Mutating an antibody Fv against a DUF4290 domain-containing protein

The target was a DUF4290 domain-containing protein from the Bacteroidota/Chlorobiota group.

Target sequence: MSYDRDILDRKVGRNAQLFAQAIARLDTARARFPYLRILVCLIEKAHPEWTRPEPRPRRVARLAEKMSGGALCPEEVAAVAQARDDERSPRSNGQKVKR

Starting Fv, numbered sequentially along each chain: VH: QVQLQQSDAELVKPGASVKISCKASGYTFTNYQMHWAKQKPEQGLEWIGYIRPSDGTTKYNEKFKGKATLTADKSSSTAYMQLNSLTSEDSAVYFCKRGHHDHWGQGTTLTVSS VL: DIQMTQSPASLSVSVGETVTITCRASENILYMLAWYQQKQGKSPQLLVYAANILDDGVPSRFSGSGSGTQYSLKINSLQSEDFGSYYCQHLFSLPETFGGGTRLEIK

Computed backbone of the complex, before any changes:
């Protein structure tokens, strides 16, 4: 049984799925990090119903893994999501989009 | 079930070469990097390098460039590490490990003796 | 290259005690750190990945923590099967350097 080449998550779309596959070809977590930050952002915006701090990082990580055909490590994606959350400043988020 | 099965222990003479195998099963071999590590008795672990089986890309710890050569055979889901110009300093246990970290091979002991 | 400084190198403790092992990276590794347990004559086994996520089947008495350059593995209520060697490894860039290891011995 071959892996499905169709869109795995229609809210995120085919371009994000292709992006996940391209990220997975980069050699190191350092190289993947800026692009995984973008991918995590795209997935979170496509799934605004995933609002709770748990289990959202795991859901995002699981979807990213599936979109890459298993090539992205869900644990790495979760670490990227954590690092992204740590970067956000509560006091300096004045123009942050509410969703 | 993910499994990494390594080739048997080797006893070789200085100056020879050896090729250690790591046969993967239970997952899509081409989706994951295959890493290699060295552990000398009573010493720590050293990262040797990895291969990406999908396209053959390799990266090496500078310490092991020229010593180790990594290859992969997609048709047999097997990764290989060749060690050249062996000396007693190459006597160690060598491990393969999948790039997403949760699976190690059982180790291959290499003994280089005169 | 990112250097990993692991401490202590060895530790003698009794069953039931709490143990903390630390790894310091020479630069920010953004949670890209794994912890392994290695029993004598065996291959390493993953305990914790991404600094703080337990691998499946790992007892909850193990926990990982830290960020940036400073990371820790904690073992609560030590059991007899927990004795052995422990290693951290950063997974952020090449080379993927290991810490020097910690030998955990029964007192």
């Amino acid at each position: 049984m071959s892996y499905d080449r169709d869109i795995l998550d229609r809210k995120v779309g085919r371009n994000a799925q292709l992006f996940a596959q391209a990220i997975a070809r980069l050699d190191t977590a350092r190289a993947r990090f800026p692009y995984l930050r973008i991918l995590v952002c795209l997935i979170e915006k496509a799934h605004p119903e995933w609002t709770r701090p748990e289990p959202r990082p795991r859901r995002v990580a699981r979807l990213a893994e599936k979109m890459s055909g298993g090539a992205l490590c869900p644990e790495e994606v979760a670490a990227v999501a954590q690092a992204r959350d740590d970067e956000r400043s509560p006091r300096s988020n004045g123009q942050k989009v509410k969703r | 079930q993910v499994q990494l099965q390594q080739s048997d222990a080797e006893l070789v003479k200085p100056g020879a070469s050896v090729k250690i195998s790591c046969k993967a099963s239970g997952y899509t071999f081409t989706n994951y990097q295959m890493h290699w590590a060295k552990q000398k008795p009573e010493q720590g672990l050293e990262w040797i390098g990895y291969i990406r089986p999908s396209d053959g890309t390799t990266k090496y710890n500078e310490k092991f460039k020229g010593k180790a050569t990594l290859t992969a055979d997609k048709s047999s889901s097997t990764a290989y590490m060749q060690l050249n110009s062996l000396t007693s300093e190459d006597s160690a246990v060598y491990f393969c490990k999948r790039g997403h970290h949760d699976h190690w091979g059982q180790g291959t002991t290499l003994t280089v003796s005169s | 290259d990112i250097q990993m400084t692991q401490s202590p190198a060895s530790l003698s403790v009794s069953v039931g005690e709490t143990v903390t092992i630390t790894c310091r990276a020479s630069e920010n590794i953004l949670y890209m750190l794994a912890w392994y347990q290695q029993k004598q004559g065996k291959s390493p086994q993953l305990l914790v990945y991404a600094a703080n996520i337990l691998d499946d089947g790992v007892p909850s008495r193990f926990s990982g923590s830290g960020s940036g350059t400073q990371y820790s593995l904690k073992i609560n209520s030590l059991q007899s099967e927990d004795f052995g060697s422990y290693y951290c490894q950063h997974l952020f860039s090449l080379p993927e350097t290991f810490g020097g290891g910690t030998r955990l011995e029964i007192k």

All structures and mutation effects here were inferred from computer predictions, not measured.

Step 1 made VL L91V and L94I. Leu91 had grazed target Ala29, and Leu94 had rested on target Thr28. The prediction placed the pair below the starting design, which stayed the incumbent. No reliable pose emerged, so contacts could not explain the drop.

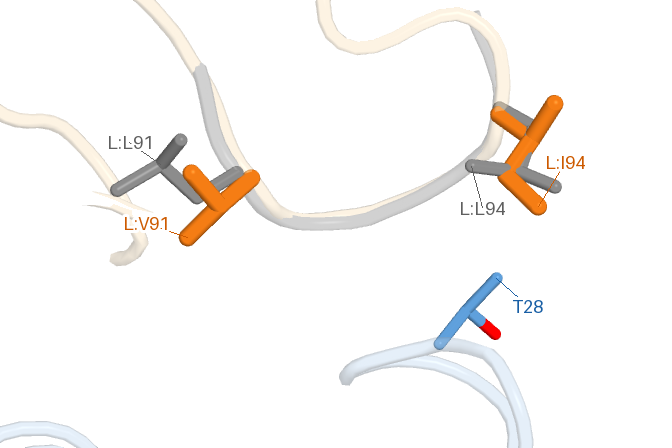
VL L91V and L94I overlaid on the earlier pose near Thr28, with old side chains gray, new ones orange and target residues blue. In every panel, a dashed line is a polar contact in that particular model; the discussion ignores those that don't recur across predictions.

Step 2 tried VH R52E and H100G. Arg52 had formed a salt bridge with target Asp27 and a hydrogen bond to the Arg25 backbone, while His100 lay against target Cys73. The model expected binding to fall sharply. The new pose was uncertain, but a glutamate facing Asp27 would plausibly have turned attraction into repulsion.

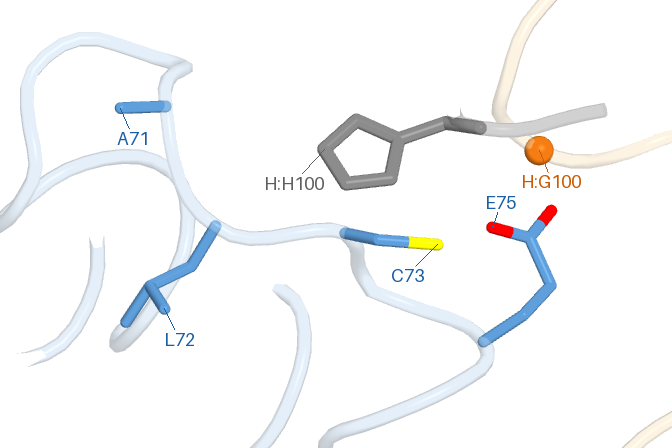
VH H100G beside target Ala71, Leu72, Cys73 and Glu75.

Step 3 combined VL L30N with the framework mutation VL Y49R. Leu30 had touched target Phe33, and Tyr49 target Glu75. The variant was predicted to bind more avidly, and became the incumbent. Both contacts survived, and Arg49 added a salt bridge to Glu75. Charge pairing may have helped, though neither mutation was tested alone.

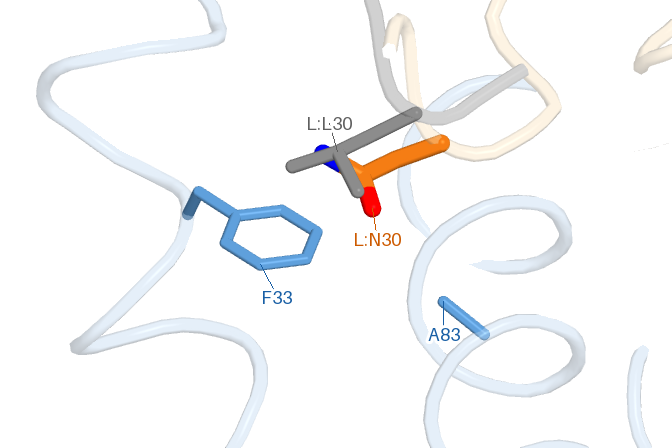
VL L30N with target Phe33 and Ala83.

Step 4 brought VH Y50N with VL Y31S and I53V. Tyr50 had hydrogen-bonded to the target's Asp27 backbone, Tyr31 had covered its Ala79, Gln82 and Ala83 while bonding to Asp86, and Ile53 had brushed its Arg58 and Ala78. Following these mutations, predicted binding was reduced. None of the replacements held a stable contact, probably because they were too short.

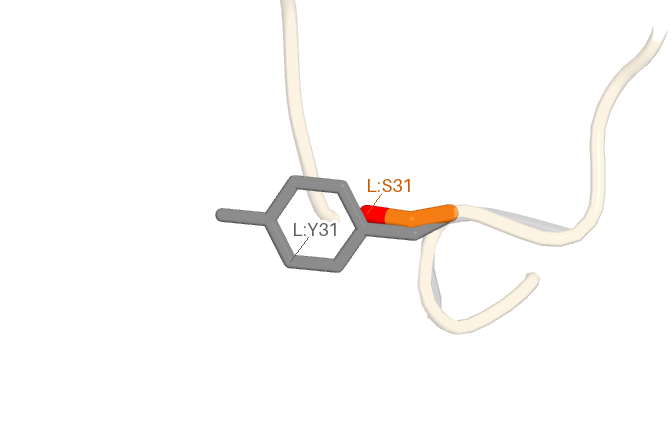
VL Y31S, with the old binder overlaid on the new pose.

Step 5 tested VH H100S and VL M32F. His100 had leaned on target Cys73 and Pro74, and Met32 on target Ala29, Phe33, Glu76 and Ala79. The pair was expected to weaken binding. In a shifted pose, Ser100 found no lasting partner, Phe32 kept all but Ala79, and VH Lys59 lost its salt bridge to target Asp27. Apparently nothing offset those losses.

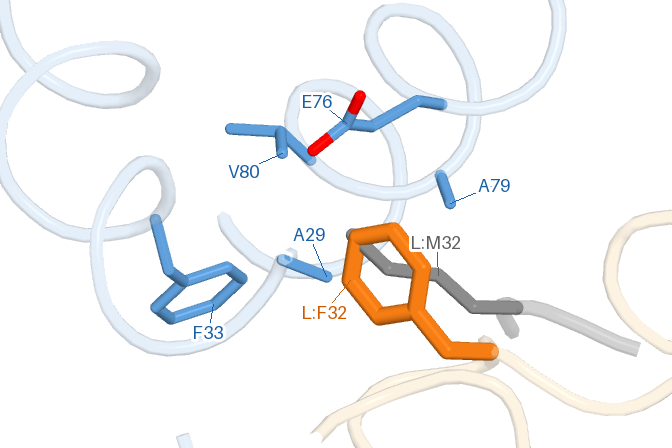
VL M32F among target Ala29, Phe33, Glu76 and Ala79.

Step 6 introduced VH G99Y and VL A50H. Gly99 had made no consistent contact, and Ala50 had sat against target Glu75 and Ala79. Modelling placed the pair above the incumbent, and both were carried forward. Tyr99 hydrogen-bonded to target Arg32, and His50 met target Glu75 and Glu76. As the pose moved, VH Tyr50 gained a hydrogen bond to target Asp27, while VH Lys59 lost its salt bridge there. The larger polar side chains probably suited this charged surface, though their shares could not be separated.

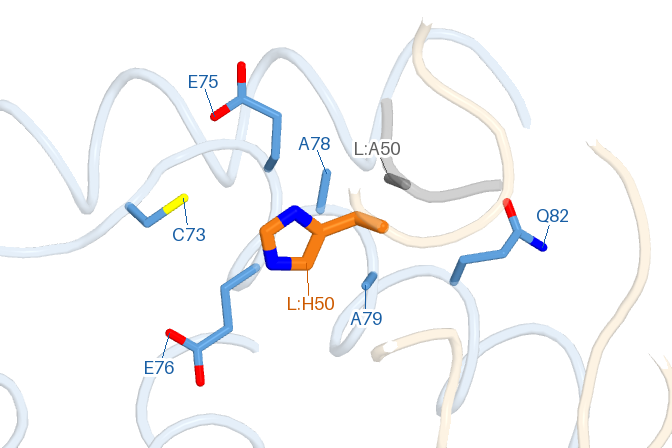
VL A50H near target Glu75, Glu76 and Ala79.

Step 7 paired VL M32F with the reversion VL R49Y. Met32 had contacted target Ala29 and Glu76, and Arg49 target Glu75. This variant was predicted to bind far less avidly. Phe32 additionally reached target Phe33 and Ala79, and Tyr49 still touched Glu75, but VH Tyr50 and Tyr99 lost hydrogen bonds to target Asp27 and Arg32. Those losses, and the removal of a positive charge beside Glu75, may have outweighed the extra packing.

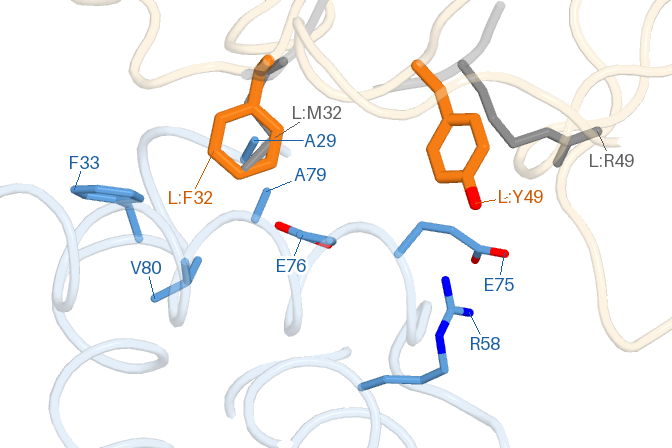
VL M32F and R49Y with target Ala29, Phe33, Glu75, Glu76 and Ala79.

Step 8 made VH R52H and VL Y31T. Arg52 had paired with target Asp27, while Tyr31 lay along the target helix from Ala79 to Asp86. After the change, computed binding was greatly reduced. The pose shifted, His52 only skimmed target Arg25, and Thr31 had no steady partner. As in step 2, losing the arginine's salt bridge was a plausible cause.

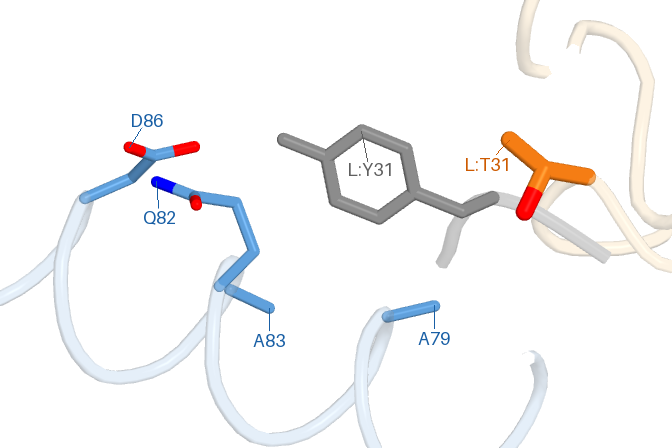
VL Y31T with target Ala79, Gln82, Ala83 and Asp86.

Step 9 joined VH Y99P to VL Y31H and S93T. The old residues had hydrogen-bonded to target Arg32, Asp86 and Arg30, respectively. The trio was expected to weaken binding substantially. His31 kept its bond but covered less of the helix, Thr93 touched Arg30 without bonding, and Pro99 lost contact. Proline lacks tyrosine's reach and hydroxyl, which may have been part of the cost.

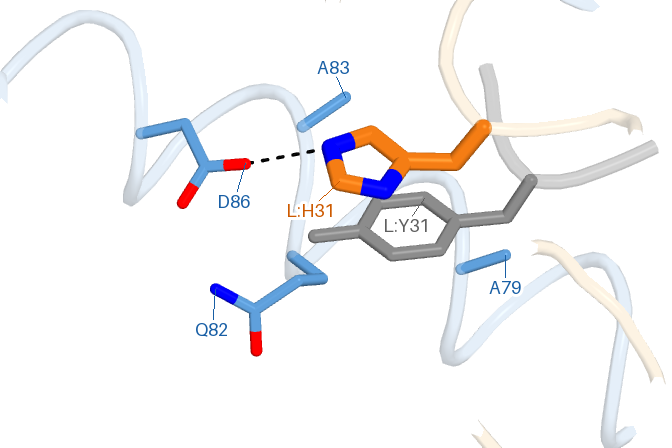
VL Y31H beside target Ala79, Gln82, Ala83 and Asp86.

Step 10 tried VH H100D and VL H50A. His100 had rested on target Cys73, and His50 on target Glu75 and Glu76. The calculation put the pair below the incumbent. Asp100 held no contact, Ala50 kept only Glu75, and the pose moved, with VH Tyr50 and Tyr99 losing hydrogen bonds. An added carboxylate was probably unwelcome near this acidic patch.

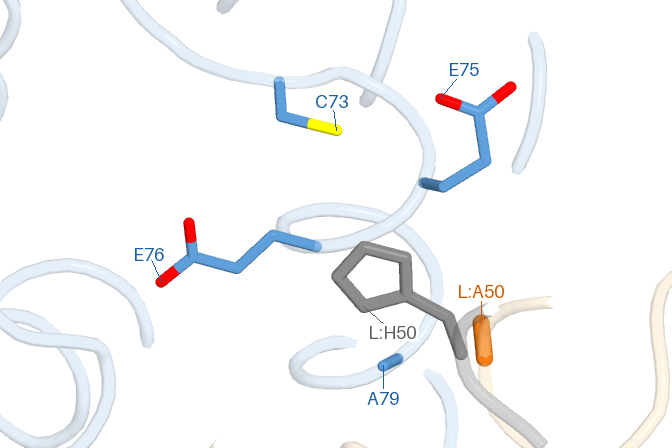
VL H50A near target Cys73, Glu75, Glu76 and Ala79.

Step 11 combined VH H100S with VL Y31K and M32F. On the target, His100 had touched Cys73, Tyr31 the helix from Ala79 to Asp86, and Met32 both Ala29 and Glu76. The model expected binding to rise, and all three entered the incumbent. Lys31 made no stable contact, but in the shifted pose Ser100 met target Glu75 and Phe32 added target Phe33. VH Asn31 settled against target Gly70, and VH Tyr32 gained target Pro74 and a hydrogen bond to Glu75, while some contacts with target Asp27 disappeared. Since H100S and M32F had lost in step 5, their value seemingly depended on Y31K, the step 6 mutations, or both.

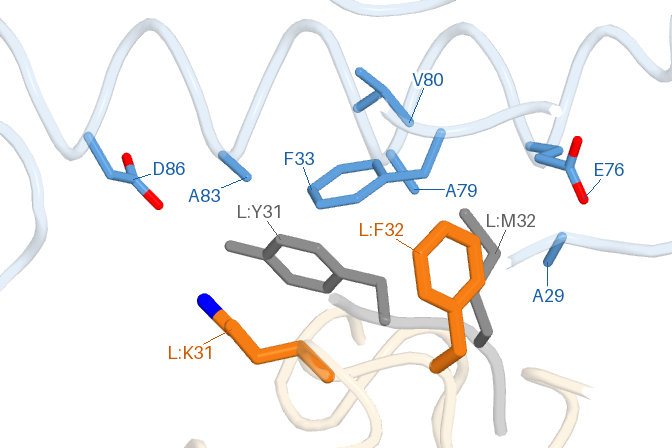
VL M32F and Y31K with target Ala29, Phe33, Glu76, Ala83 and Asp86.

Step 12 tested VH Y32H and VL R49Y. Tyr32 had covered target Cys73 and Pro74 and bonded to Glu75, which Arg49 also touched. The variant was predicted to bind much less avidly. His32 merely grazed target Gly70, Tyr49 stayed on Glu75, and VH Tyr99 lost target Cys73 and Glu76. Both designs restoring Tyr49 had now fared badly, suggesting a preference for positive charge there, although each carried another mutation.

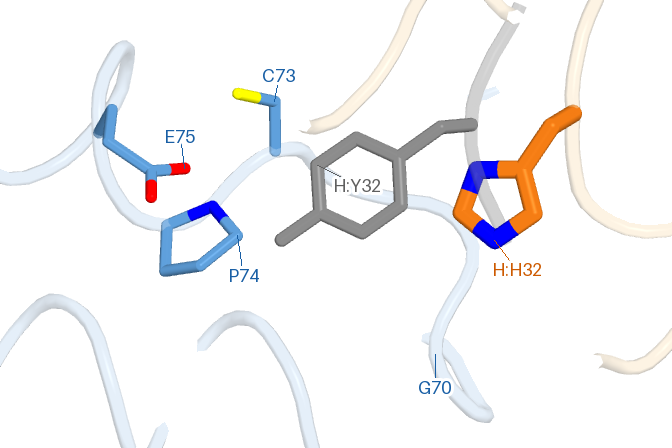
VH Y32H with target Gly70, Cys73, Pro74 and Glu75.

Step 13 introduced VH T57L and Y99W. Thr57 had brushed target Asp27, while Tyr99 had hydrogen-bonded to target Arg32 and Glu76 and lain against Cys73. Following these mutations, modelled binding was much reduced. Leu57 lost contact, Trp99 touched Arg32 and Cys73 without either bond, and VH Tyr32 lost its bond to target Glu75. Aromatic bulk probably could not replace the hydroxyl.

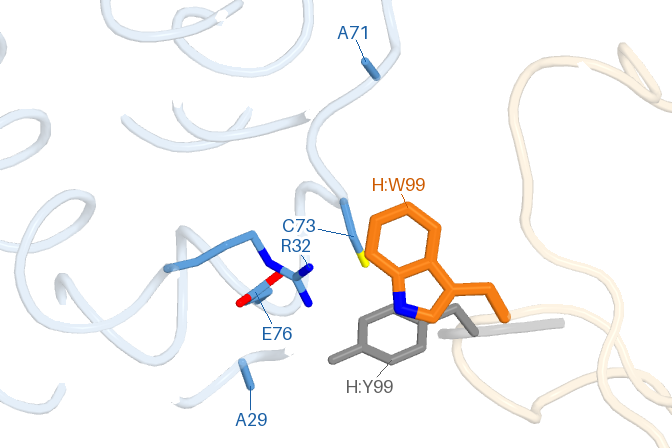
VH Y99W among target Arg32, Cys73 and Glu76.

Step 14 made VH N31D and S100N. Asn31 had hydrogen-bonded to the backbone of target Gly70, and Ser100 had touched target Glu75. The pair was expected to weaken binding markedly. Neither replacement kept a steady contact, and VH Tyr32 lost target Pro74 and its Glu75 bond. Unlike asparagine, a charged aspartate side chain cannot donate a hydrogen bond, which may explain the loss at Gly70.

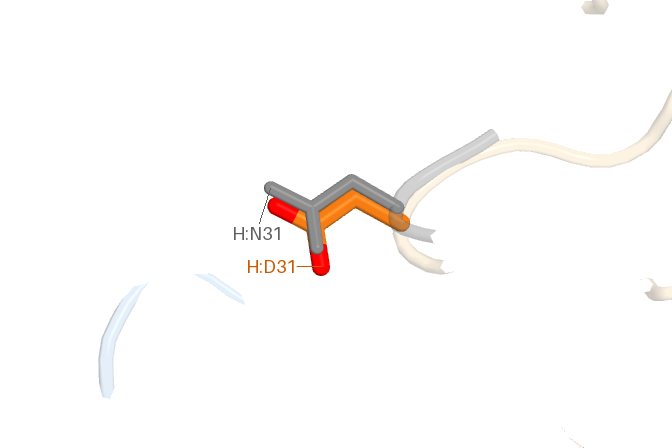
VH N31D, with the old binder superimposed on the new pose.

Step 15 tried VL H50A and D55E. His50 had rested on target Ala79, and Asp55 had lacked a regular partner. The prediction ranked the pair below the incumbent. Ala50 scarcely reached Ala79, Glu55 remained unengaged, and VH Tyr32 and Tyr99 lost their bonds to target Glu75 and Glu76. Histidine's bulk may have helped hold the Fv where those bonds could form.

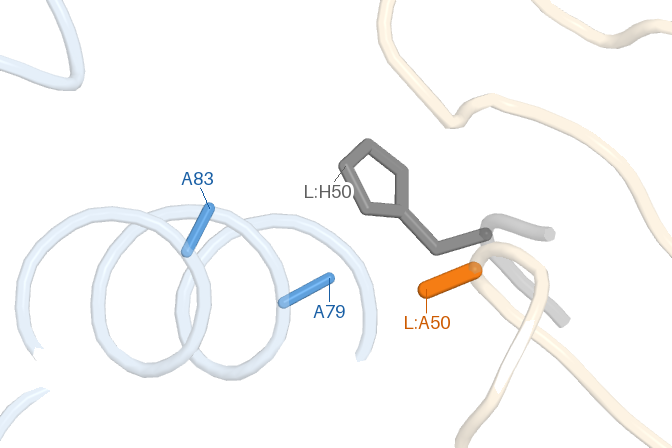
VL H50A beside target Ala79 and Ala83.

The best design came from step 11 and was predicted to bind far better than the start. It carried VH G99Y and H100S with VL L30N, Y31K, M32F, Y49R and A50H.

Final sequence: VH: QVQLQQSDAELVKPGASVKISCKASGYTFTNYQMHWAKQKPEQGLEWIGYIRPSDGTTKYNEKFKGKATLTADKSSSTAYMQLNSLTSEDSAVYFCKRYSHDHWGQGTTLTVSS VL: DIQMTQSPASLSVSVGETVTITCRASENINKFLAWYQQKQGKSPQLLVRHANILDDGVPSRFSGSGSGTQYSLKINSLQSEDFGSYYCQHLFSLPETFGGGTRLEIK

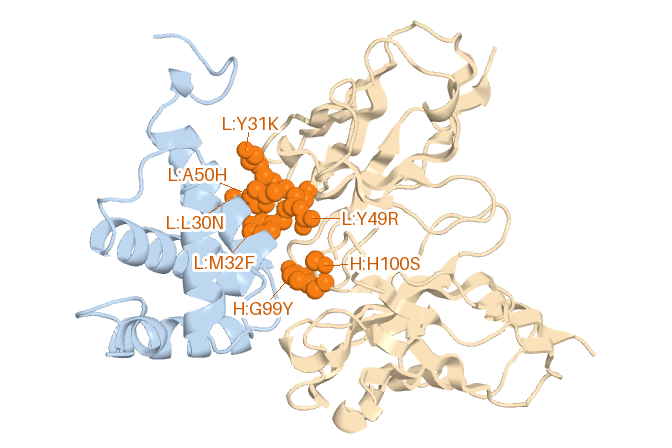
The final complex, with the target pale blue, the binder pale orange and mutated side chains as orange spheres.

The predictions favored hydrogen-bond donors and positive charge around target Glu75 and Glu76: tyrosines at VH 32 and 99, the latter also reaching target Arg32, and arginine at VL 49, with VL His50 nearby. Target Asp27 was held by VH Arg52, Lys59 and Tyr50, and target Gly70 by the amide of VH Asn31. Hydrophobic VL Phe32, Phe92 and Leu94 covered the target from Thr28 to Phe33, while VL Glu27 and Asp56 paired with target Arg30 and Arg58.

The predictions disfavored designs that put acids at VH 31, 52 or 100, replaced those interface tyrosines, or reverted VL 49 or 50. VL Phe32, VH Ser100 and the loss of VL Tyr31 were favored only in combination. Because every step changed several residues, these preferences for individual positions remained inferences.